# Interface mutations in a minibinder against CowN

The target is the N(2)-fixation sustaining protein CowN from Pseudomonadota.

Target sequence: MSQDQDNTATDRYVSFIGIECDRNAERIVGFIERLAKGPASDNAYWQAFLEKIEKSRSGDTATGDALFLVHSHINLIRDLFEEYDDEEAMALLEKVEIECC

Starting binder sequence: SPFAPLEEIWKRIKALGKRFDPSLIEEAERRLEEVRDAIGDEELFEAFKKLIEKAKRKASRSIFRRAIYMIGLHAEGASAEEVLRRAKMYLAQ

The predicted pose of the binder on its target:
């Protein structure tokens, strides 16, 4: 596939642009949801995590936001992604860890 | 950019990857004073300052990166009220 992003000669100003911690945390939650509703559906830990996510989305400030929840569970999330060898999820988790945690 | 001093801190954070350099927290404290006028809201400035102070006190990579993220949200146009609410949430945790 020869694609051609000819000339991205646009200015590459380094700034806060590209900090997408909330968006990427929600994407991590999406990977967790897929696994927890599929091959890990019998795992009570992950069902409880999804309940925390639902409380967060409903505005419960005591639960924290998605970024907080991903960070506070990050080692077990990594274990989950490694167990199912989800390369895309593992790469995104590392990016979130480096940039946002 | 009026936030350039803290954008340089962000650049150095990315270059470190998973490594942690606590001296960046002290530099960010100084740089935060330089952008006080750009922040424009004194309550928000104080919340950012408290987050960075908490990161320094706990020697915490994660609290520090969260503080820089909150400043970045404000620099990119998120409302001062929403960023302040989130910063206070992280201060309480």
């Amino acid at each position: 596939m020869s694609q051609d992003q000819d000339n991205t000669a646009t200015d590459r100003y380094v700034s806060f642009i590209g900090i997408e911690c909330d968006r990427n945390a929600e994407r991590i939650v999406g990977f967790i949801e897929r696994l927890a509703k599929g091959p890990a559906s019998d795992n009570a830990y992950w069902q409880a995590f999804l309940e925390k996510i639902e409380k967060s989305r409903s505005g419960d400030t005591a639960t924290g936001d998605a970024l907080f929840l991903v960070h506070s569970h990050i080692n077990l999330i990594r274990d989950l992604f490694e167990e199912y060898d989800d390369e895309e999820a593992m790469a995104l988790l590392e990016k979130v860890e480096i940039e946002c945690c | 950019s009026p936030f350039a001093p803290l954008e340089e801190i962000w650049k150095r954070i990315k270059a470190l990857g998973k490594r942690f350099d606590p001296s960046l927290i002290e530099e960010a404290e100084r740089r935060l004073e330089e952008v006080r006028d750009a922040i424009g809201d004194e309550e928000l400035f104080e919340a950012f300052k408290k987050l960075i102070e908490k990161a320094k006190r706990k020697a915490s990579r994660s609290i520090f990166r969260r503080a820089i993220y909150m400043i970045g949200l404000h620099a990119e146009g998120a409302s001062a009220e929403e960023v302040l609410r989130r910063a206070k949430m992280y201060l309480a945790q």

All structures and binding outcomes here are computed predictions, not measurements.

## The surface around target Phe16 and Asp22

Candidate 1 is Ile68Thr+Tyr69Phe, and its predicted effect on binding is detrimental. In the starting design, binder Ile68 only grazes target Phe16. Its helix 4 neighbor Tyr69 lies against target Ile19, Cys21, Asp22 and Leu67 and hydrogen bonds to Asp22. The variant cannot be placed reliably. Losing the tyrosine hydroxyl is a plausible cause, though neither mutation is tested alone.

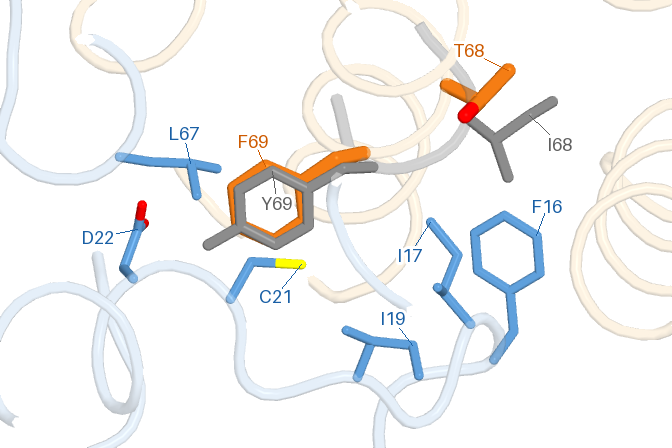
Ile68Thr+Tyr69Phe near target Phe16, Ile19 and Asp22, with old side chains gray, new ones orange and target residues blue. The close-ups each come from a single predicted structure, whose polar contacts are dashed; only those that persist from model to model count as bonds in the text.

In the computational screen, candidate 2, Trp10Val+Tyr90Asn, is predicted to weaken binding. Binder Trp10, on helix 1, covers target Phe16, Ile19 and Glu99, while Tyr90, on helix 5, meets target Phe68 and hydrogen bonds to Asp65. No dependable pose emerges, perhaps because the smaller replacements cannot reach these surfaces.

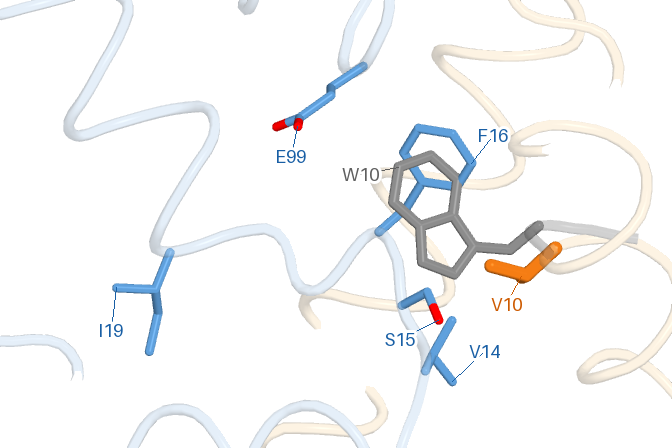
Trp10Val beside target Phe16, Ile19 and Glu99.

Flag on candidate 3, Tyr69Asp+Glu76Asn: possible affinity loss is predicted. Binder Glu76, on helix 4, originally touches target Phe16 and Ile17 and bonds to the Ile17 backbone. The new contacts are uncertain, but aspartate at binder position 69 removes a ring and could repel target Asp22.

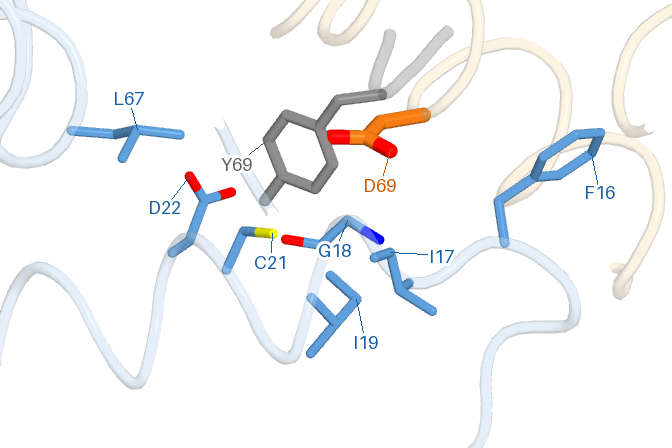
Tyr69Asp among target Ile19, Cys21, Asp22 and Leu67.

In candidate 4, Tyr69Leu+Gly72Asp, the modelled bond with the target is far weaker than in the running best. Leucine cannot reproduce the hydroxyl bonding of binder Tyr69, and aspartate adds bulk and charge where binder Gly72 skims target Phe16. Either could explain why the binder finds no settled position.

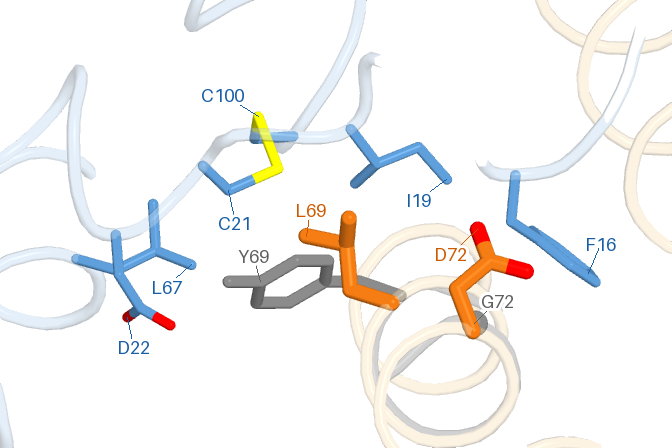
Tyr69Leu+Gly72Asp laid onto the earlier pose, near target Phe16, Ile19 and Asp22.

According to the prediction, candidate 5, Lys18Asp+Ser62Arg+Glu76Lys, makes the binder worse at holding the target. Binder loop residue Lys18 forms a salt bridge with target Glu97, which aspartate would probably repel. Arginine may crowd target His71 and Cys101, lightly touched by binder Ser62, and lysine may not preserve binder Glu76's bond to target Ile17. The new pose is unresolved, and the starting design remains the running best.

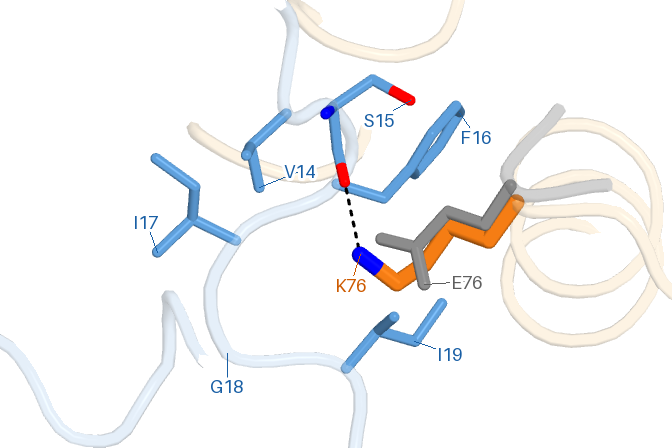
Glu76Lys beside target Phe16 and Ile17.

## The target's C-terminal end and its surroundings

Candidate 6 is Trp10Tyr+Arg65Val, and its computed effect on binding is strongly favorable. Binder Tyr10 stays against target Phe16 and trades tryptophan's packing on target Ile19 and Glu99 for a hydrogen bond to the Glu99 backbone. On helix 4, binder Val65 keeps contact with target Cys101 but gives up arginine's bond to the target Ile98 backbone, which binder Arg61 takes over. Binder Lys14 also reaches target Glu99.

Binder Leu6 and Lys11 lose their packing, and Tyr90 its bond to target Asp65. A better fit around the target's C-terminal backbone may outweigh these losses, though credit cannot be divided. Both mutations enter the running best.

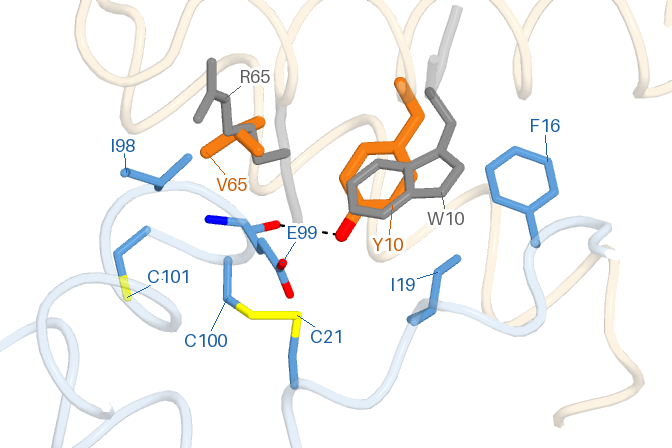
Trp10Tyr+Arg65Val with target Phe16, Ile98, Glu99 and Cys101.

In the screen, candidate 7, Arg66Asp, is predicted to weaken binding greatly. Binder Arg66, on helix 4, rests on target His71 and hydrogen bonds to the Cys100 backbone. The variant has no trustworthy pose. A negative charge may be unwelcome so near the target's terminal carboxylate.

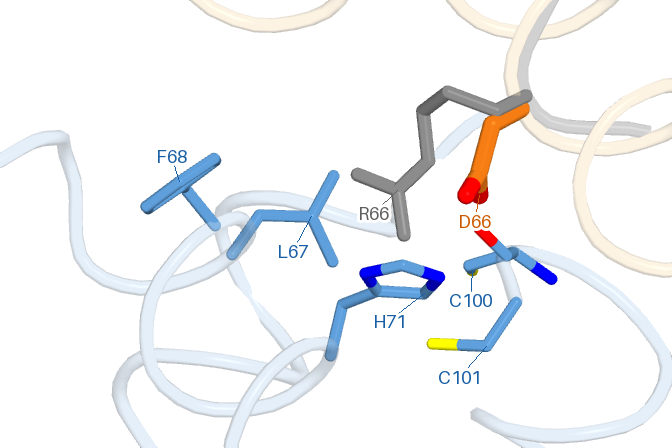
Arg66Asp laid onto the earlier pose, near target His71, Cys100 and Cys101.

Flag on candidate 8, Gly17Met+Met89Ile: a large predicted affinity loss. In the binder's loop, Met17 packs against target Ile98, which glycine hardly reaches. On helix 5, however, Ile89 abandons methionine's contacts with target Gly64 and Phe68 and only brushes Thr61. Binder Tyr10, Arg61 and Tyr69 also lose some packing, suggesting that the new loop contact cannot offset a poorer overall fit.

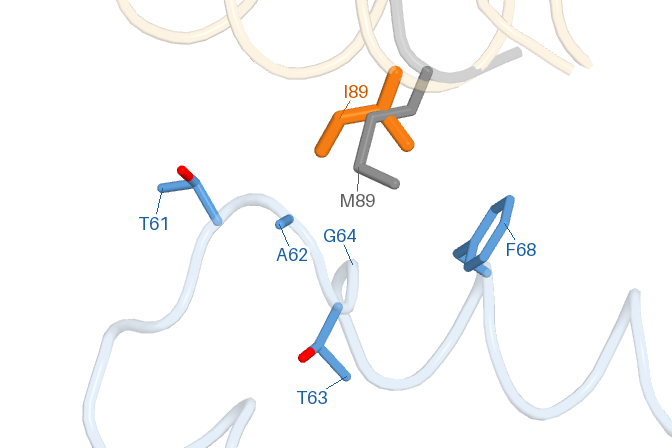
Met89Ile near target Thr61, Gly64 and Phe68.

In candidate 9, Leu6Phe+Gly17Asp, binding is expected to be weaker than in the running best. Binder Phe6, on helix 1, turns a glancing contact with target Phe16 into real packing, while Asp17, like glycine, scarcely meets target Ile98. Binder Tyr69 loses its bond to the target Asp22 backbone. That loss, or an added acid near the target's acidic final helix, may be responsible.

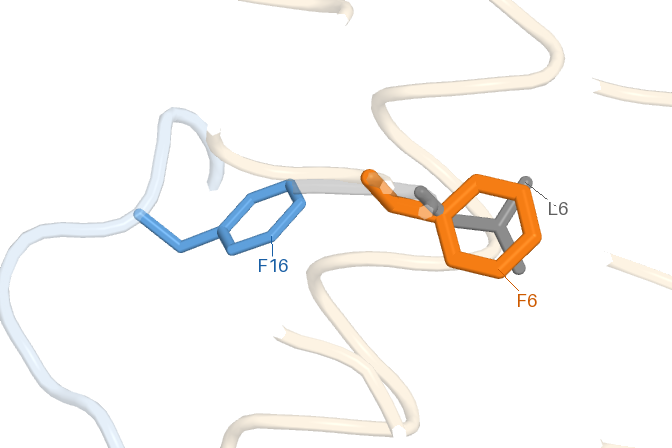
Leu6Phe beside target Phe16.

By the prediction, candidate 10, Arg61Val+Val65Leu+Gly72Glu, leaves the binder much worse at holding the target. Valine cannot supply binder Arg61's side-chain bond to target Ile98, leucine enlarges the residue against target Cys101, and glutamate brings charge toward target Phe16 and Ile19. With no reliable pose, any of these helix 4 changes could contribute.

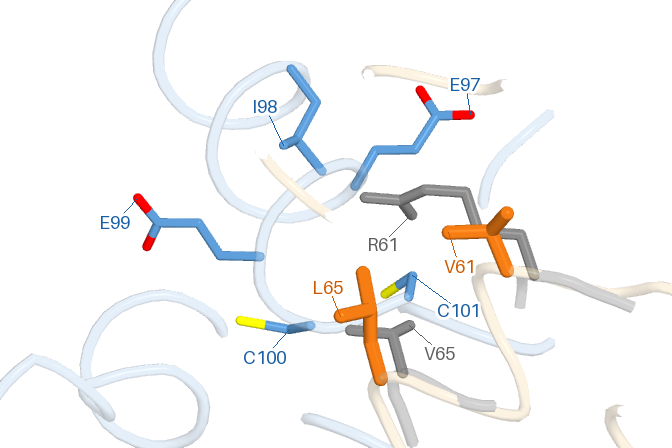
Arg61Val+Val65Leu laid onto the earlier pose, near target Ile98 and Cys101.

The predicted effect of candidate 11, Tyr10His+Arg61Leu+Leu73Met, is strongly detrimental. Histidine may be too short to span target Phe16 and the Glu99 backbone as binder Tyr10 does, and leucine lacks arginine's donors for target Ile98. Binder Leu73 has only marginal contact with target Ile19 and Asp22 beforehand. The variant's contacts cannot be assigned.

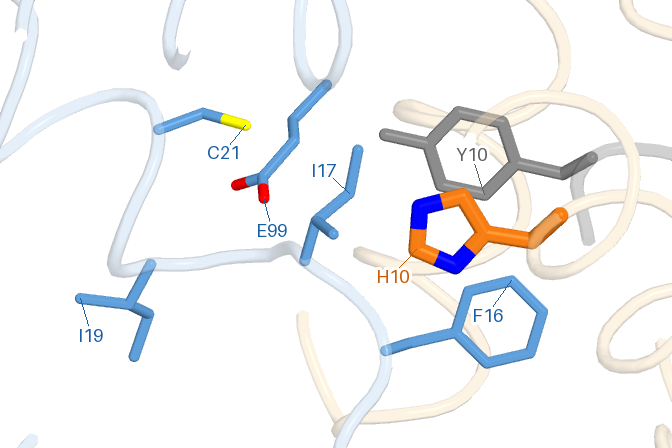
Tyr10His near target Phe16, Ile19 and Glu99.

In the screen, candidate 12, Arg66Pro, is predicted to strengthen binding. Binder Pro66 drops the bond to target Cys100, keeps contact with target His71 and adds Cys101. Binder Arg61 gains a bond to the target Glu97 backbone and Glu76 reaches target Ser15, while binder Ser62 and Tyr90 lose bonds to the target backbone. Read alongside Arg66Asp, this suggests that arginine is dispensable and that a compact nonpolar residue suits the site where an acid does not. Pro66 is carried forward.

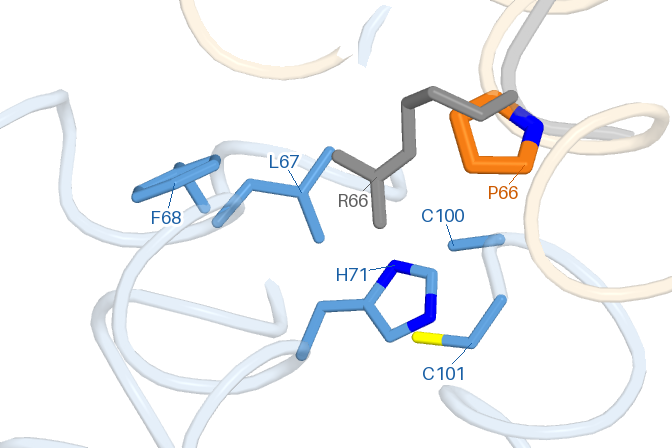
Arg66Pro beside target His71, Cys100 and Cys101.

## Where the binder's helices meet the Phe16 loop and the Glu99 helix

Flag on candidate 13, Phe3Tyr+Glu7Val+Arg61Tyr: the prediction points to affinity loss. On helix 1, binder Tyr3 and Val7 retain contact with target Phe16, and Val7 adds target Ile17. Binder Tyr61 merely grazes target Cys101, giving up arginine's bonds to the target Glu97 and Ile98 backbones, a likely though unisolated cause. Binder Lys14 also leaves target Glu99, and Lys18 loses a salt bridge to target Glu94.

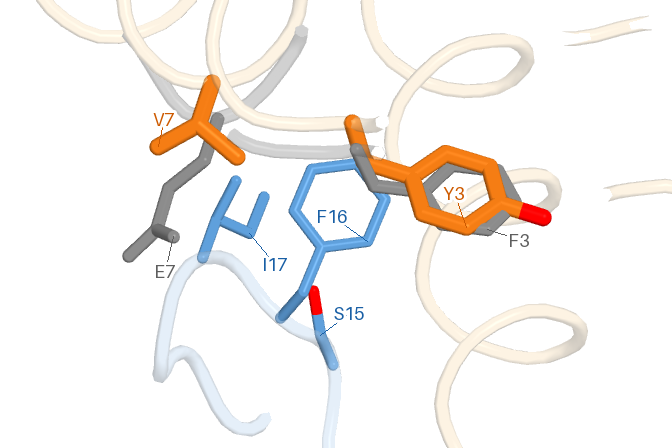
Phe3Tyr+Glu7Val near target Ser15, Phe16 and Ile17.

In candidate 14, Leu6Ser+Arg61Tyr+Leu73Tyr, the computed bond with the target is far weaker than in the running best. Binder Arg61 is again removed, serine replaces a leucine now resting on target Phe16, and a bulky ring arrives near target Asp22. The pose is uncertain, but these costs may add up.

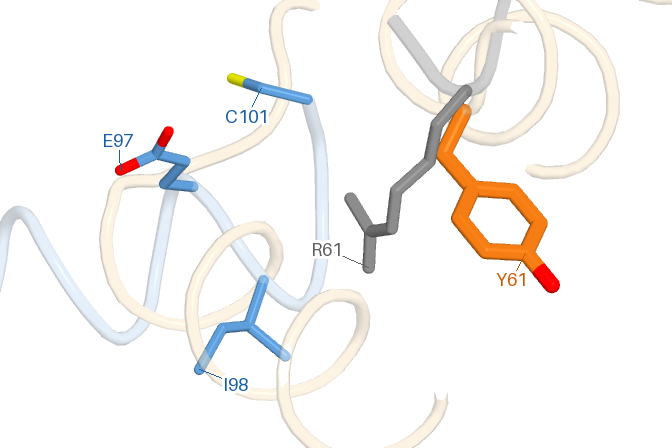
Arg61Tyr laid onto the earlier pose, near target Glu97, Ile98 and Cys101.

According to the prediction, candidate 15, Glu7Ile+Val65Ile+Arg86Pro, makes the binder much worse at holding the target. Beforehand, binder Glu7 touches target Phe16, Val65 fits against target Cys100 and Cys101, and Arg86 forms salt bridges with target Asp22 and Asp65. Proline removes that positive charge and may distort helix 5, although the variant gives no reliable structure to confirm it.

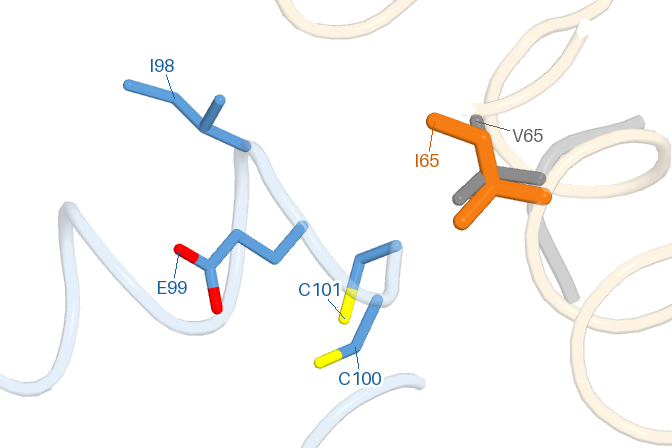
Val65Ile laid onto the earlier pose, near target Cys100 and Cys101.

Candidate 16 is Lys14Ile+Arg19Gly+Glu82Lys, and its predicted effect is favorable. On helix 1, binder Ile14 extends lysine's contact with target Glu99 to target Ile19 and Ile98, plausibly filling a hydrophobic gap. On helix 5, Lys82 meets target Tyr13, whereas glutamate has no steady partner. Binder loop position 19 makes no lasting contact in either form. Binder Glu7 and Lys11 gain contact with target Ile17, while Glu76 leaves target Phe16. All three mutations join the running best, their separate contributions unknown.

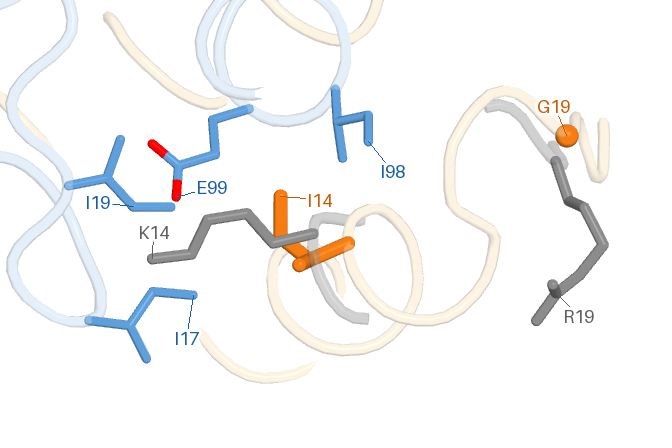
Lys14Ile+Arg19Gly with target Ile19, Ile98 and Glu99.

In the screen, candidate 17, Leu6Ile, is predicted to leave binding about unchanged. Both isomers rest on target Phe16, so their branching appears to matter little here. The running best keeps Leu6.

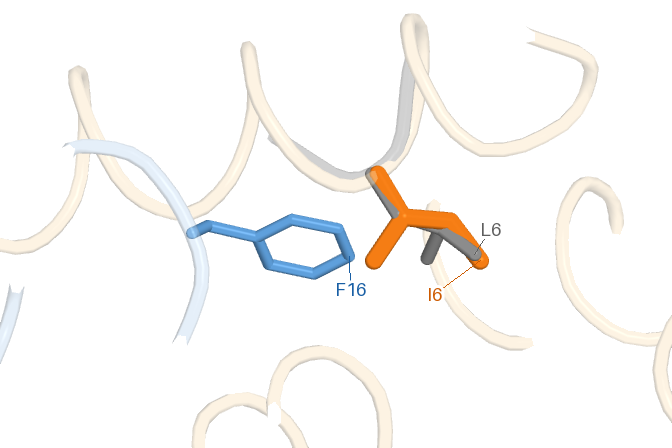
Leu6Ile beside target Phe16.

Flag on candidate 18, Leu73Thr: predicted affinity is about the same. Binder Leu73 now lies along target Tyr13, Val14 and Ser15. Threonine loses only the Val14 contact and keeps the main-chain hydrogen bond to Ser15, which may explain the tolerance. Leu73 stays.

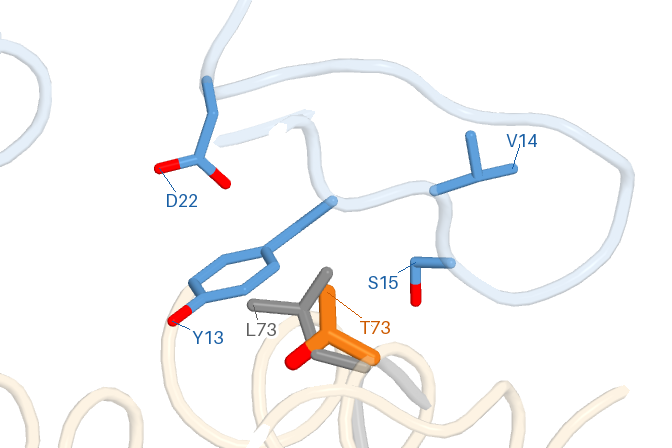
Leu73Thr near target Tyr13, Val14 and Ser15.

## The whole interface

The overall best is candidate 16, carrying Trp10Tyr+Lys14Ile+Arg19Gly+Arg65Val+Arg66Pro+Glu82Lys. It is predicted to bind far better than the start, with a confidently modelled interface.

Final binder sequence: SPFAPLEEIYKRIIALGKGFDPSLIEEAERRLEEVRDAIGDEELFEAFKKLIEKAKRKASRSIFVPAIYMIGLHAEGASAEKVLRRAKMYLAQ

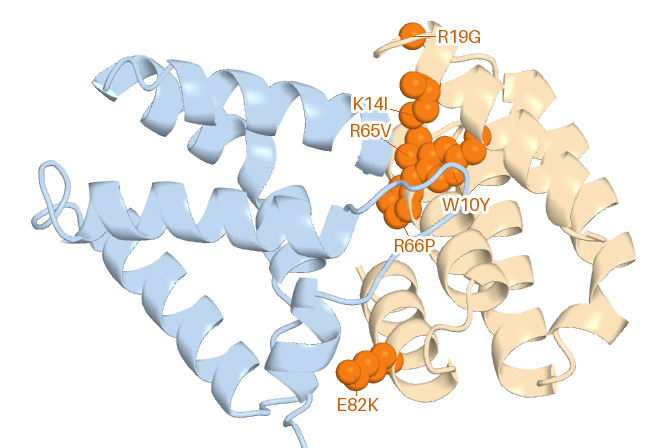
The final complex, with the target pale blue, the binder pale orange and side chains that differ from the start as orange spheres.

The predictions favor a largely hydrophobic cradle for target Phe16, Ile19 and Ile98, including binder Phe3, leucine or isoleucine at 6, Tyr10 and Ile14. Compact nonpolar Val65 and Pro66 suit the area around target His71 and the terminal cysteines, while binder Met89 and Tyr90 cover target Phe68. The favored polar anchors are Tyr69 at target Asp22, Arg61 at the target's C-terminal backbone, and positive Lys18 and Arg86 facing target acids.

The predictions disfavor aspartate at binder position 66 most clearly. On the less direct evidence of combined mutations, they also argue against acids at binder positions 17, 18 and 72, smaller residues than tyrosine at 10, and replacing Arg61, Tyr69, Arg86 or Met89.